# Side-chain swaps in a nanobody designed against shikimate kinase

The starting design was a 112-residue nanobody (VHH) that sat on a largely helical surface of shikimate kinase from Bacillales, using all three CDRs and part of its framework. All structures and changes in binding described here came from computation, not experiment.

Target sequence: MLDKPIVLIGFMGTGKSTVCRLLAERLGWSWKDTDEEIERREGRSIPDIFAESGEPAFRAIETQVLADLLDTPKIVLATGGGAVLAEANRQAMLEKGYVVALKAEREQIVSRVRNDPNRPLLQGDVEGNVARLLAARQNAYDFAHLTVDTTRLSAEAVVERIAAARLEAAGNAP

Starting design: EVQLVESGGGLVQAGGSLRLSCVASGIDIGGLYMAWYRQPPGNERDWVATINIEFIAYADSVKGRFTVSRDNAKNTLYLQMNSLEPEDTATYYCWDRDNNIWGQGTLVTVSS

This is the structural model for those sequences.
């Protein structure tokens, strides 16, 4: 079905937000970032949701928001990097969306995360901690319908690759 | 094989302090999404604290009294518990969300 959501998954620093917006523009679709939508609906930041309501409440909110967004046709979703760790979220994405994993080589991810003013990380061994988390999640995104390595591609090239692959997959569907 | 082993529990008087340790093997825990949970006797497991790459958060019932920290060199997650109250009596578990692995727990008993 050509109108089903496109769901971008992947580790931080792989370009999900930029690709999400450009792909939606390319298709004439809407777009949302699931973490931003959680914060908008809750009227508070994710750290405040944890502090005020706890981790289990945040996970329930995350799953509900994702489910609601997946019921929207003609939408591109950028997801938080840890959303895929919940089985219910993975199953909803696969059932209702076209799932695209963005990946990049470790050095590129570390560079992008270090230079991103909008993603403050805890102090300490930031580069080492990013590398360890990336290794722990190296297979977390393998369930996707398509994987795109963004290391040597512009965001525009990534968008065109996703658009082409989606049309090819739809042409082969029964 | 990834394993988490908690220690440092025991019997303590109200107002006292304990430091729990969660030693990890088979993976390096720096930067990972880790949490402390506790299960009071006869009750459900309750969230205590989370540390991930972006922030640390605490349940309201422990704010200002408990501190989570991580020592990458020892591959150990800590929970410093101060001003303990009888309500803090529970088995305490550490959790690695990235691998979905729990420790076996360490019992803390706070007497009045």
């Amino acid at each position: 079905m050509l109108d089903k959501p496109i769901v971008l998954i992947g580790f931080m620093g792989t370009g999900k937000s930029t690709v999400c917006r450009l792909l939606a523009e390319r298709l004439g679709w809407s777009w949302k970032d699931t973490d931003e939508e959680i914060e908008r609906r809750e009227g508070r930041s994710i750290p405040d949701i944890f502090a005020e309501s706890g981790e289990p409440a945040f996970r329930a909110i995350e799953t509900q928001v994702l489910a609601d967004l997946l019921d929207t046709p003609k939408i591109v979703l950028a997801t938080g990097g840890g959303a895929v760790l919940a089985e219910a979220n993975r199953q909803a994405m696969l059932e209702k969306g076209y799932v695209v994993a963005l990946k990049a080589e470790r050095e590129q991810i570390v560079s992008r995360v270090r230079n991103d003013p909008n993603r403050p990380l805890l102090q300490g061994d930031v580069e080492g901690n990013v590398a360890r988390l990336l290794a722990a999640r190296q297979n977390a995104y393998d369930f996707a319908h398509l994987t795109v390595d963004t290391t040597r591609l512009s965001a525009e090239a990534v968008v065109e690759r996703i658009a082409a692959a989606r049309l090819e997959a739809a042409g082969n569907a029964p | 094989e990834v394993q988490l082993v908690e220690s440092g529990g025991g019997l303590v008087q109200a107002g006292g302090s304990l430091r729990l340790s969660c030693v990890a093997s088979g993976i390096d825990i720096g930067g990972l999404y880790m949490a402390w949970y506790r299960q009071p006797p006869g009750n459900e497991r309750d969230w205590v604290a989370t540390i991930n790459i972006e922030f640390i958060a605490y349940a309201d019932s422990v704010k200002g009294r408990f501190t989570v920290s991580r020592d990458n060199a020892k591959n150990t997650l800590y929970l410093q518990m101060n001003s303990l109250e009888p309500e803090d009596t529970a088995t305490y578990y550490c959790w690695d969300r990235d691998n979905n692995i729990w420790g076996q727990g360490t019992l803390v008993t706070v007497s009045s």

Residues are numbered sequentially along each chain, not by an antibody scheme. Binder W47, T50 and F55 gathered around target F50, while binder Y33 hydrogen-bonded to target E55 and R59. Binder L32 and I53 both lay against target L133, and binder R97 rested on target R59 and L85. Salt bridges joined binder E54 to target R119 and binder D98 to target R137. Each candidate was made from, and compared with, the working design, meaning the best one up to that point.

1. A35V, in CDR1, gave a predicted loss. Alanine and valine alike only grazed target E55, but binder I53 lost its packing against target N129 and V130. The branched side chain may therefore have acted indirectly, by shifting how the binder sat.

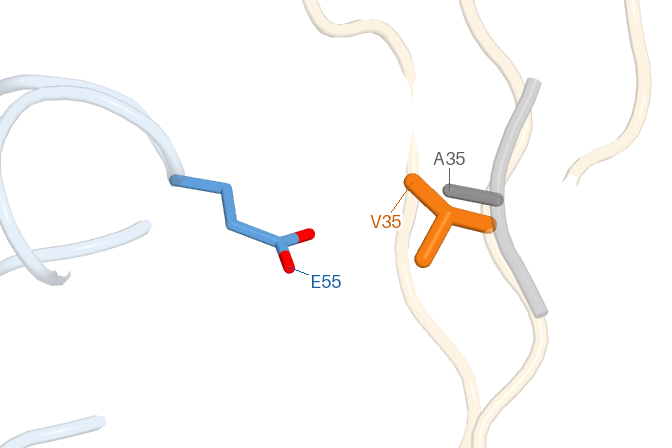
Binder swap A35V beside target E55, with the old side chain in gray, the new one in orange and the target in blue. In every panel, a dashed line is a polar contact in that particular model; only those that persist from model to model count as bonds in the text.

2. G30T/Y33E/I53L, spanning CDR1 and CDR2, was predicted to be highly damaging. Binder T30 touched target R132 without the glycine's backbone hydrogen bond. Binder E33 formed a salt bridge with target R59, but gave up the tyrosine's packing and brought negative charge close to target E55. Binder L53 lay on target L122 and N129, no longer reaching V130 or L133. Charge repulsion may have contributed, although no swap was tested alone.

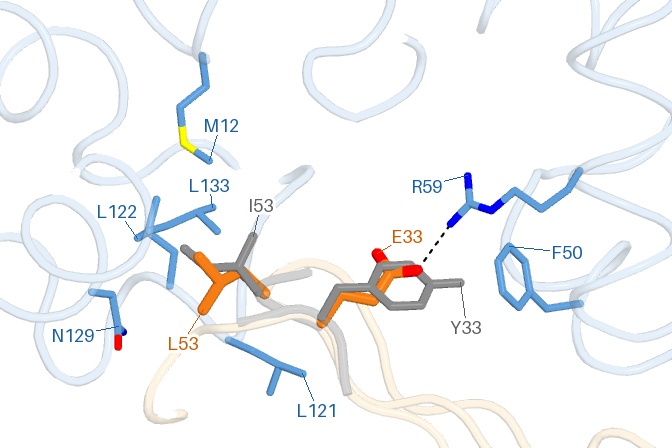
Binder swaps I53L and Y33E with target F50, R59, L121, L122, N129 and L133.

3. F55V, in CDR2, produced a large predicted loss. The phenylalanine had covered a hydrophobic patch formed by target I46, P47 and F50, and the valine candidate could not be placed reliably on the target. Valine was probably too small to span that patch.

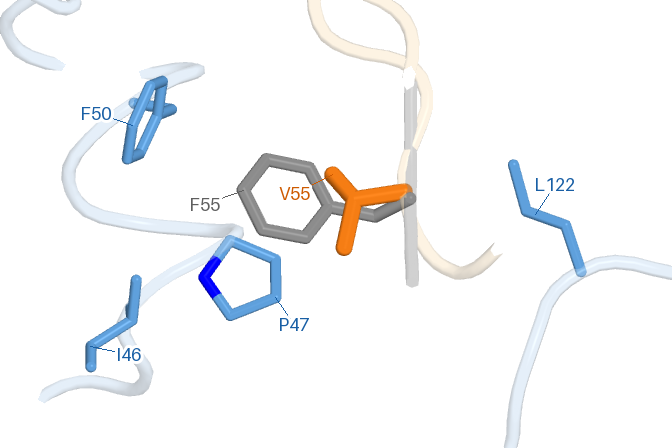
Binder swap F55V, laid onto the working design's pose, with target I46, P47, F50 and L122.

4. With L32I, in CDR1, the modelled interface deteriorated. Leucine had reached target L133 and A136, whereas isoleucine met only L133, and the contacts of binder I53 were rearranged. Branching nearer the backbone appeared to suit this helical surface less well.

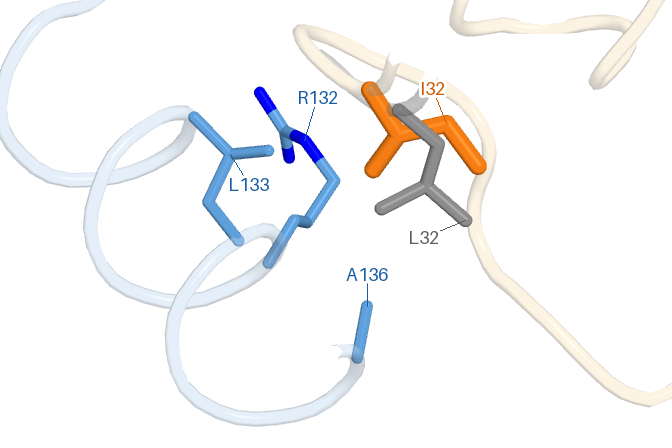
Binder swap L32I with target R132, L133 and A136.

5. For F55W, the predicted effect was strongly negative. Tryptophan kept contact with target F50 but not I46 or P47, and binder I53 lost its backbone hydrogen bond to target L122. This suggested that the patch required a particular shape, which a larger aromatic ring did not supply.

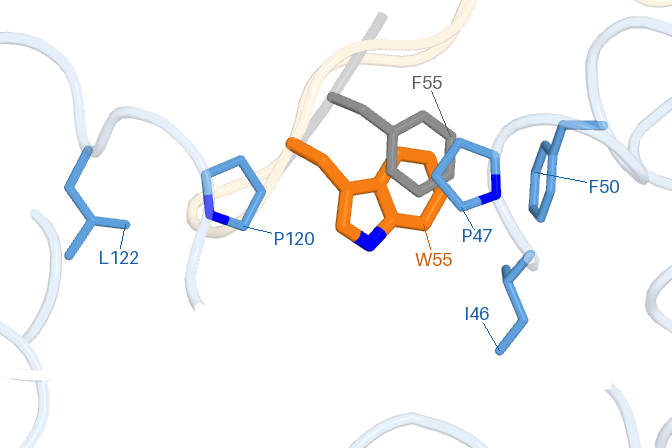
Binder swap F55W with target I46, P47, F50, P120 and L122.

6. G30T/G31Q/D98E, in CDR1 and CDR3, was predicted to be severely deleterious. Previously, the backbone of binder G30 had bonded to target R132, binder G31 had brushed target N129 and L133, and binder D98 had paired with target R137. No dependable binding geometry emerged afterwards. Replacing two glycines could have strained the loop, and the longer acid could have misaligned the salt bridge, but these possibilities were not separated.

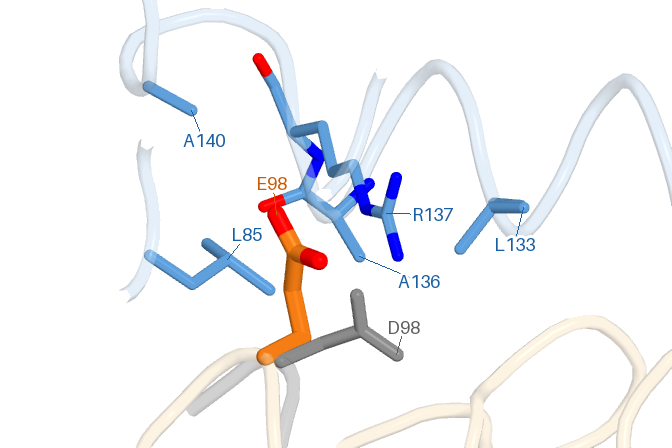
Binder swap D98E, laid onto the working design's pose, with target L85, L133, A136 and R137.

7. G30N/E54V/Y58I, in CDR1 and CDR2, led to a large predicted loss. It replaced the glycine bonded to target R132, the acid paired with target R119 and a tyrosine that skimmed target A51. The candidate's placement was too uncertain to assign new contacts. Every candidate that replaced binder G30 fared badly, though each carried other swaps too.

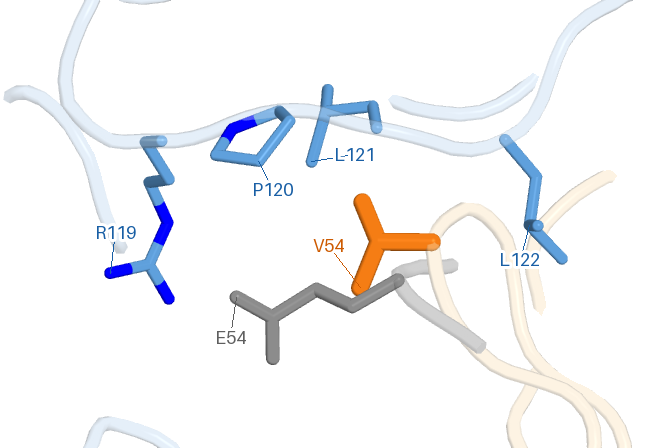
Binder swap E54V, laid onto the working design's pose, with target R119, P120, L121 and L122.

8. E54Y, in CDR2, was predicted to be neutral. The salt bridge to target R119 gave way to packing against target M12, R119 and L121, plausibly an even exchange. The working design retained E54.

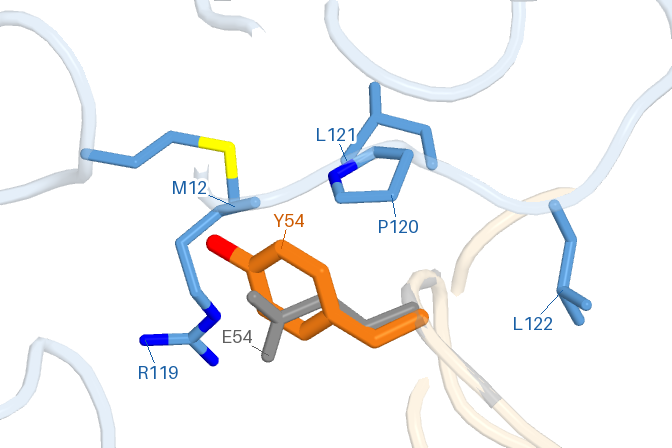
Binder swap E54Y with target M12, R119, P120, L121 and L122.

9. Y58N, in CDR2, gave a predicted gain and entered the working design. Both side chains made only marginal contact with target A51. Elsewhere, binder I51 gained packing against target L122, while binder T50 lost its hydrogen bond to target E55. The local contacts did not explain the gain.

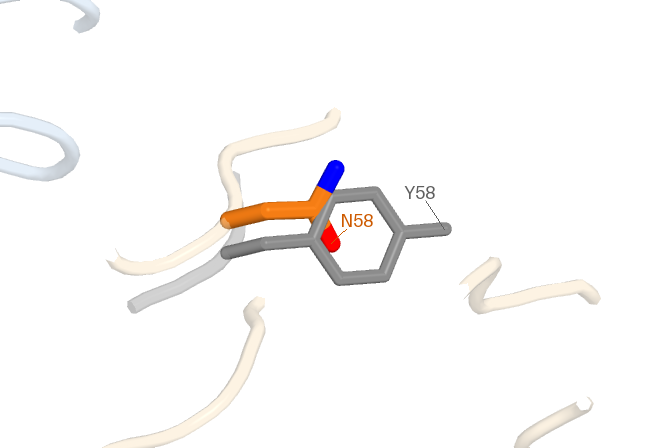
Binder swap Y58N, with no target residue near enough to be drawn.

10. R97A, in CDR3, was predicted to be highly damaging. Despite lying near the positive charge of target R59 and R137, the arginine had packed against target R59 and L85 and hydrogen-bonded to the backbone of target G82. With alanine, no reliable complex was obtained. The arginine's reach and hydrogen bond apparently outweighed any repulsion.

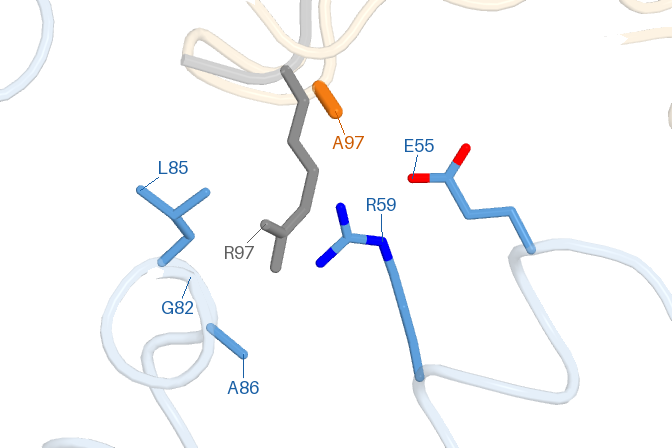
Binder swap R97A with target E55, R59, G82, L85 and A86.

11. With L32F/Y33D/W95Y, in CDR1 and CDR3, the modelled interface improved, and all three swaps were carried forward. In the working design, binder L32 had touched only target L133, whereas F32 also reached target N129 and R132. Binder D33 exchanged the tyrosine's contacts with target F50, E55 and R59 for a salt bridge to target R137. Binder Y95 made no persistent contact where tryptophan had met target E55. Elsewhere, binder T50 regained its hydrogen bond to target E55 as binder Y37 lost one. Broader packing and the new charge pair may have outweighed the losses, but no single swap could be credited. Unlike E33 in candidate 2, the shorter acid showed no close approach to target E55.

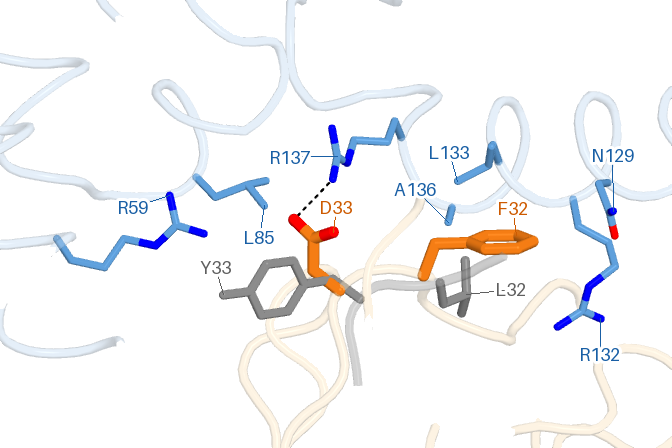
Binder swaps L32F and Y33D with target R59, N129, R132, L133 and R137.

12. The predicted effect of R97D was strongly negative, and no trustworthy arrangement of the two proteins was found. An acid might seem a natural partner for target R59, but aspartate has neither the length that let arginine reach target L85 nor a side-chain donor for the backbone of target G82. As with alanine, those missing features were the likely cause.

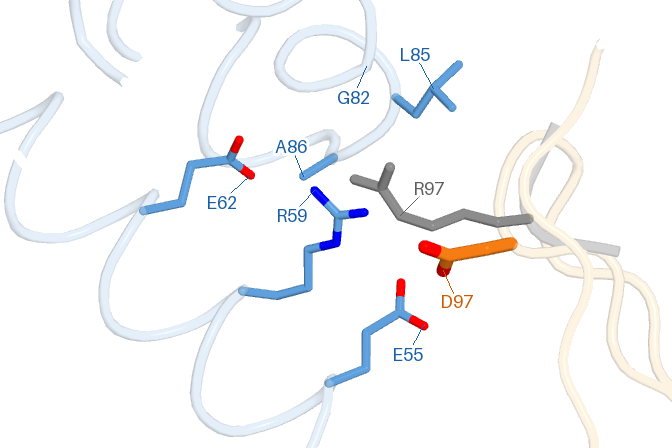
Binder swap R97D, laid onto the working design's pose, with target E55, R59, E62, G82 and L85.

13. F55L brought a large predicted loss. Leucine held on to target F50 but missed I46 and P47, and binder F32 lost contact with target N129. Hydrophobicity alone seemed insufficient to replace the flat phenyl ring.

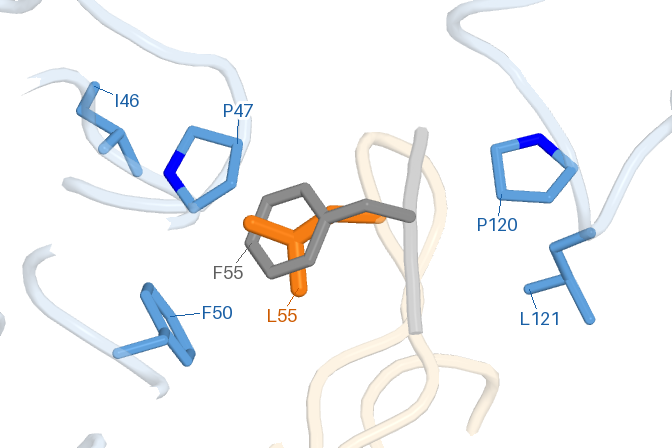
Binder swap F55L with target I46, P47, F50, P120 and L121.

14. When F55V was made in the current working design, the modelled interface deteriorated sharply. This time the complex could be modelled, with valine touching target P47 and F50 but not I46. Binder W47 also lost its packing against target F50 and A51, and binder E54 came near the like charge of target D35. Loss of target I46 was shared with the leucine and tryptophan candidates, suggesting that covering the whole patch mattered.

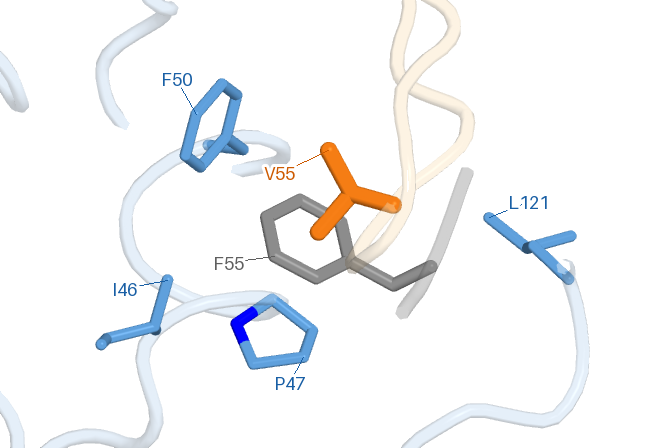
Binder swap F55V with target I46, P47, F50 and L121.

15. I56K, in CDR2, was predicted to be deleterious. Lysine packed against target L121, which isoleucine had scarcely reached, while binder F32 lost contact with target R132. A charged side chain may have suited the nonpolar leucine poorly, although the contacts gave no firm explanation.

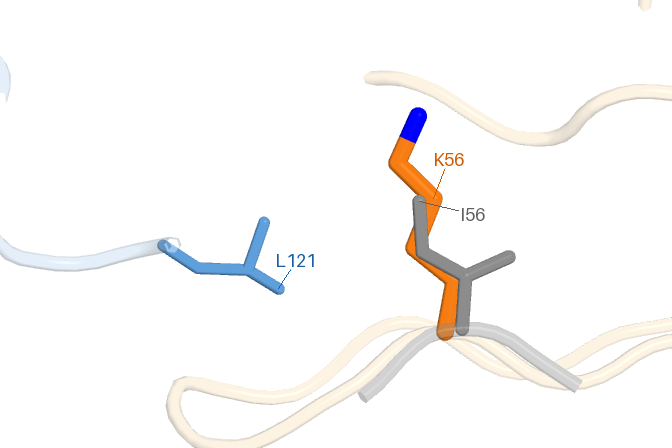
Binder swap I56K beside target L121.

The best design overall was candidate 11, carrying L32F/Y33D/Y58N/W95Y. It represented a large predicted gain over the starting design, and its interface was modelled with confidence.

Final design: EVQLVESGGGLVQAGGSLRLSCVASGIDIGGFDMAWYRQPPGNERDWVATINIEFIANADSVKGRFTVSRDNAKNTLYLQMNSLEPEDTATYYCYDRDNNIWGQGTLVTVSS

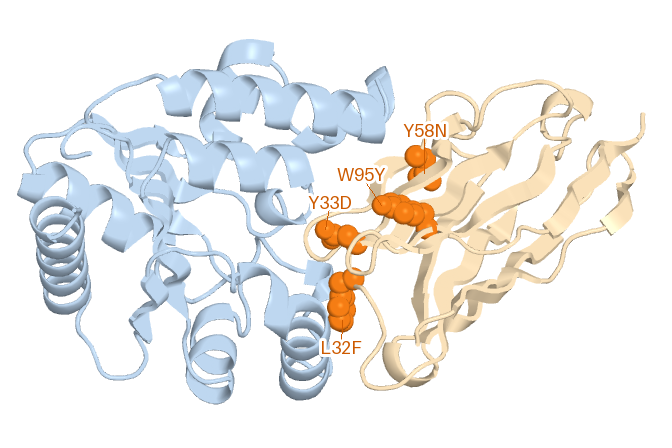
The final complex, with the target in pale blue, the binder in pale orange and the side chains of L32F/Y33D/Y58N/W95Y as orange spheres.

The predictions most clearly favored two binder residues present from the start. One was phenylalanine at position 55, spanning target I46, P47 and F50, with binder W47 and T50 also contacting target F50. The other was arginine at position 97, long enough to lie along target R59 and L85 and bond to the backbone of target G82. They also favored asparagine at binder position 58 and, as a set, F32, D33 and Y95. That set placed an aromatic ring on target N129, R132 and L133 and gave target R137 a second acidic partner alongside binder D98. Binder position 54 tolerated either glutamate or tyrosine. The predictions disfavored aliphatic or larger aromatic residues at binder position 55, small or acidic residues at 97, isoleucine at 32, valine at 35 and lysine at 56. Less conclusively, they argued against replacing binder G30.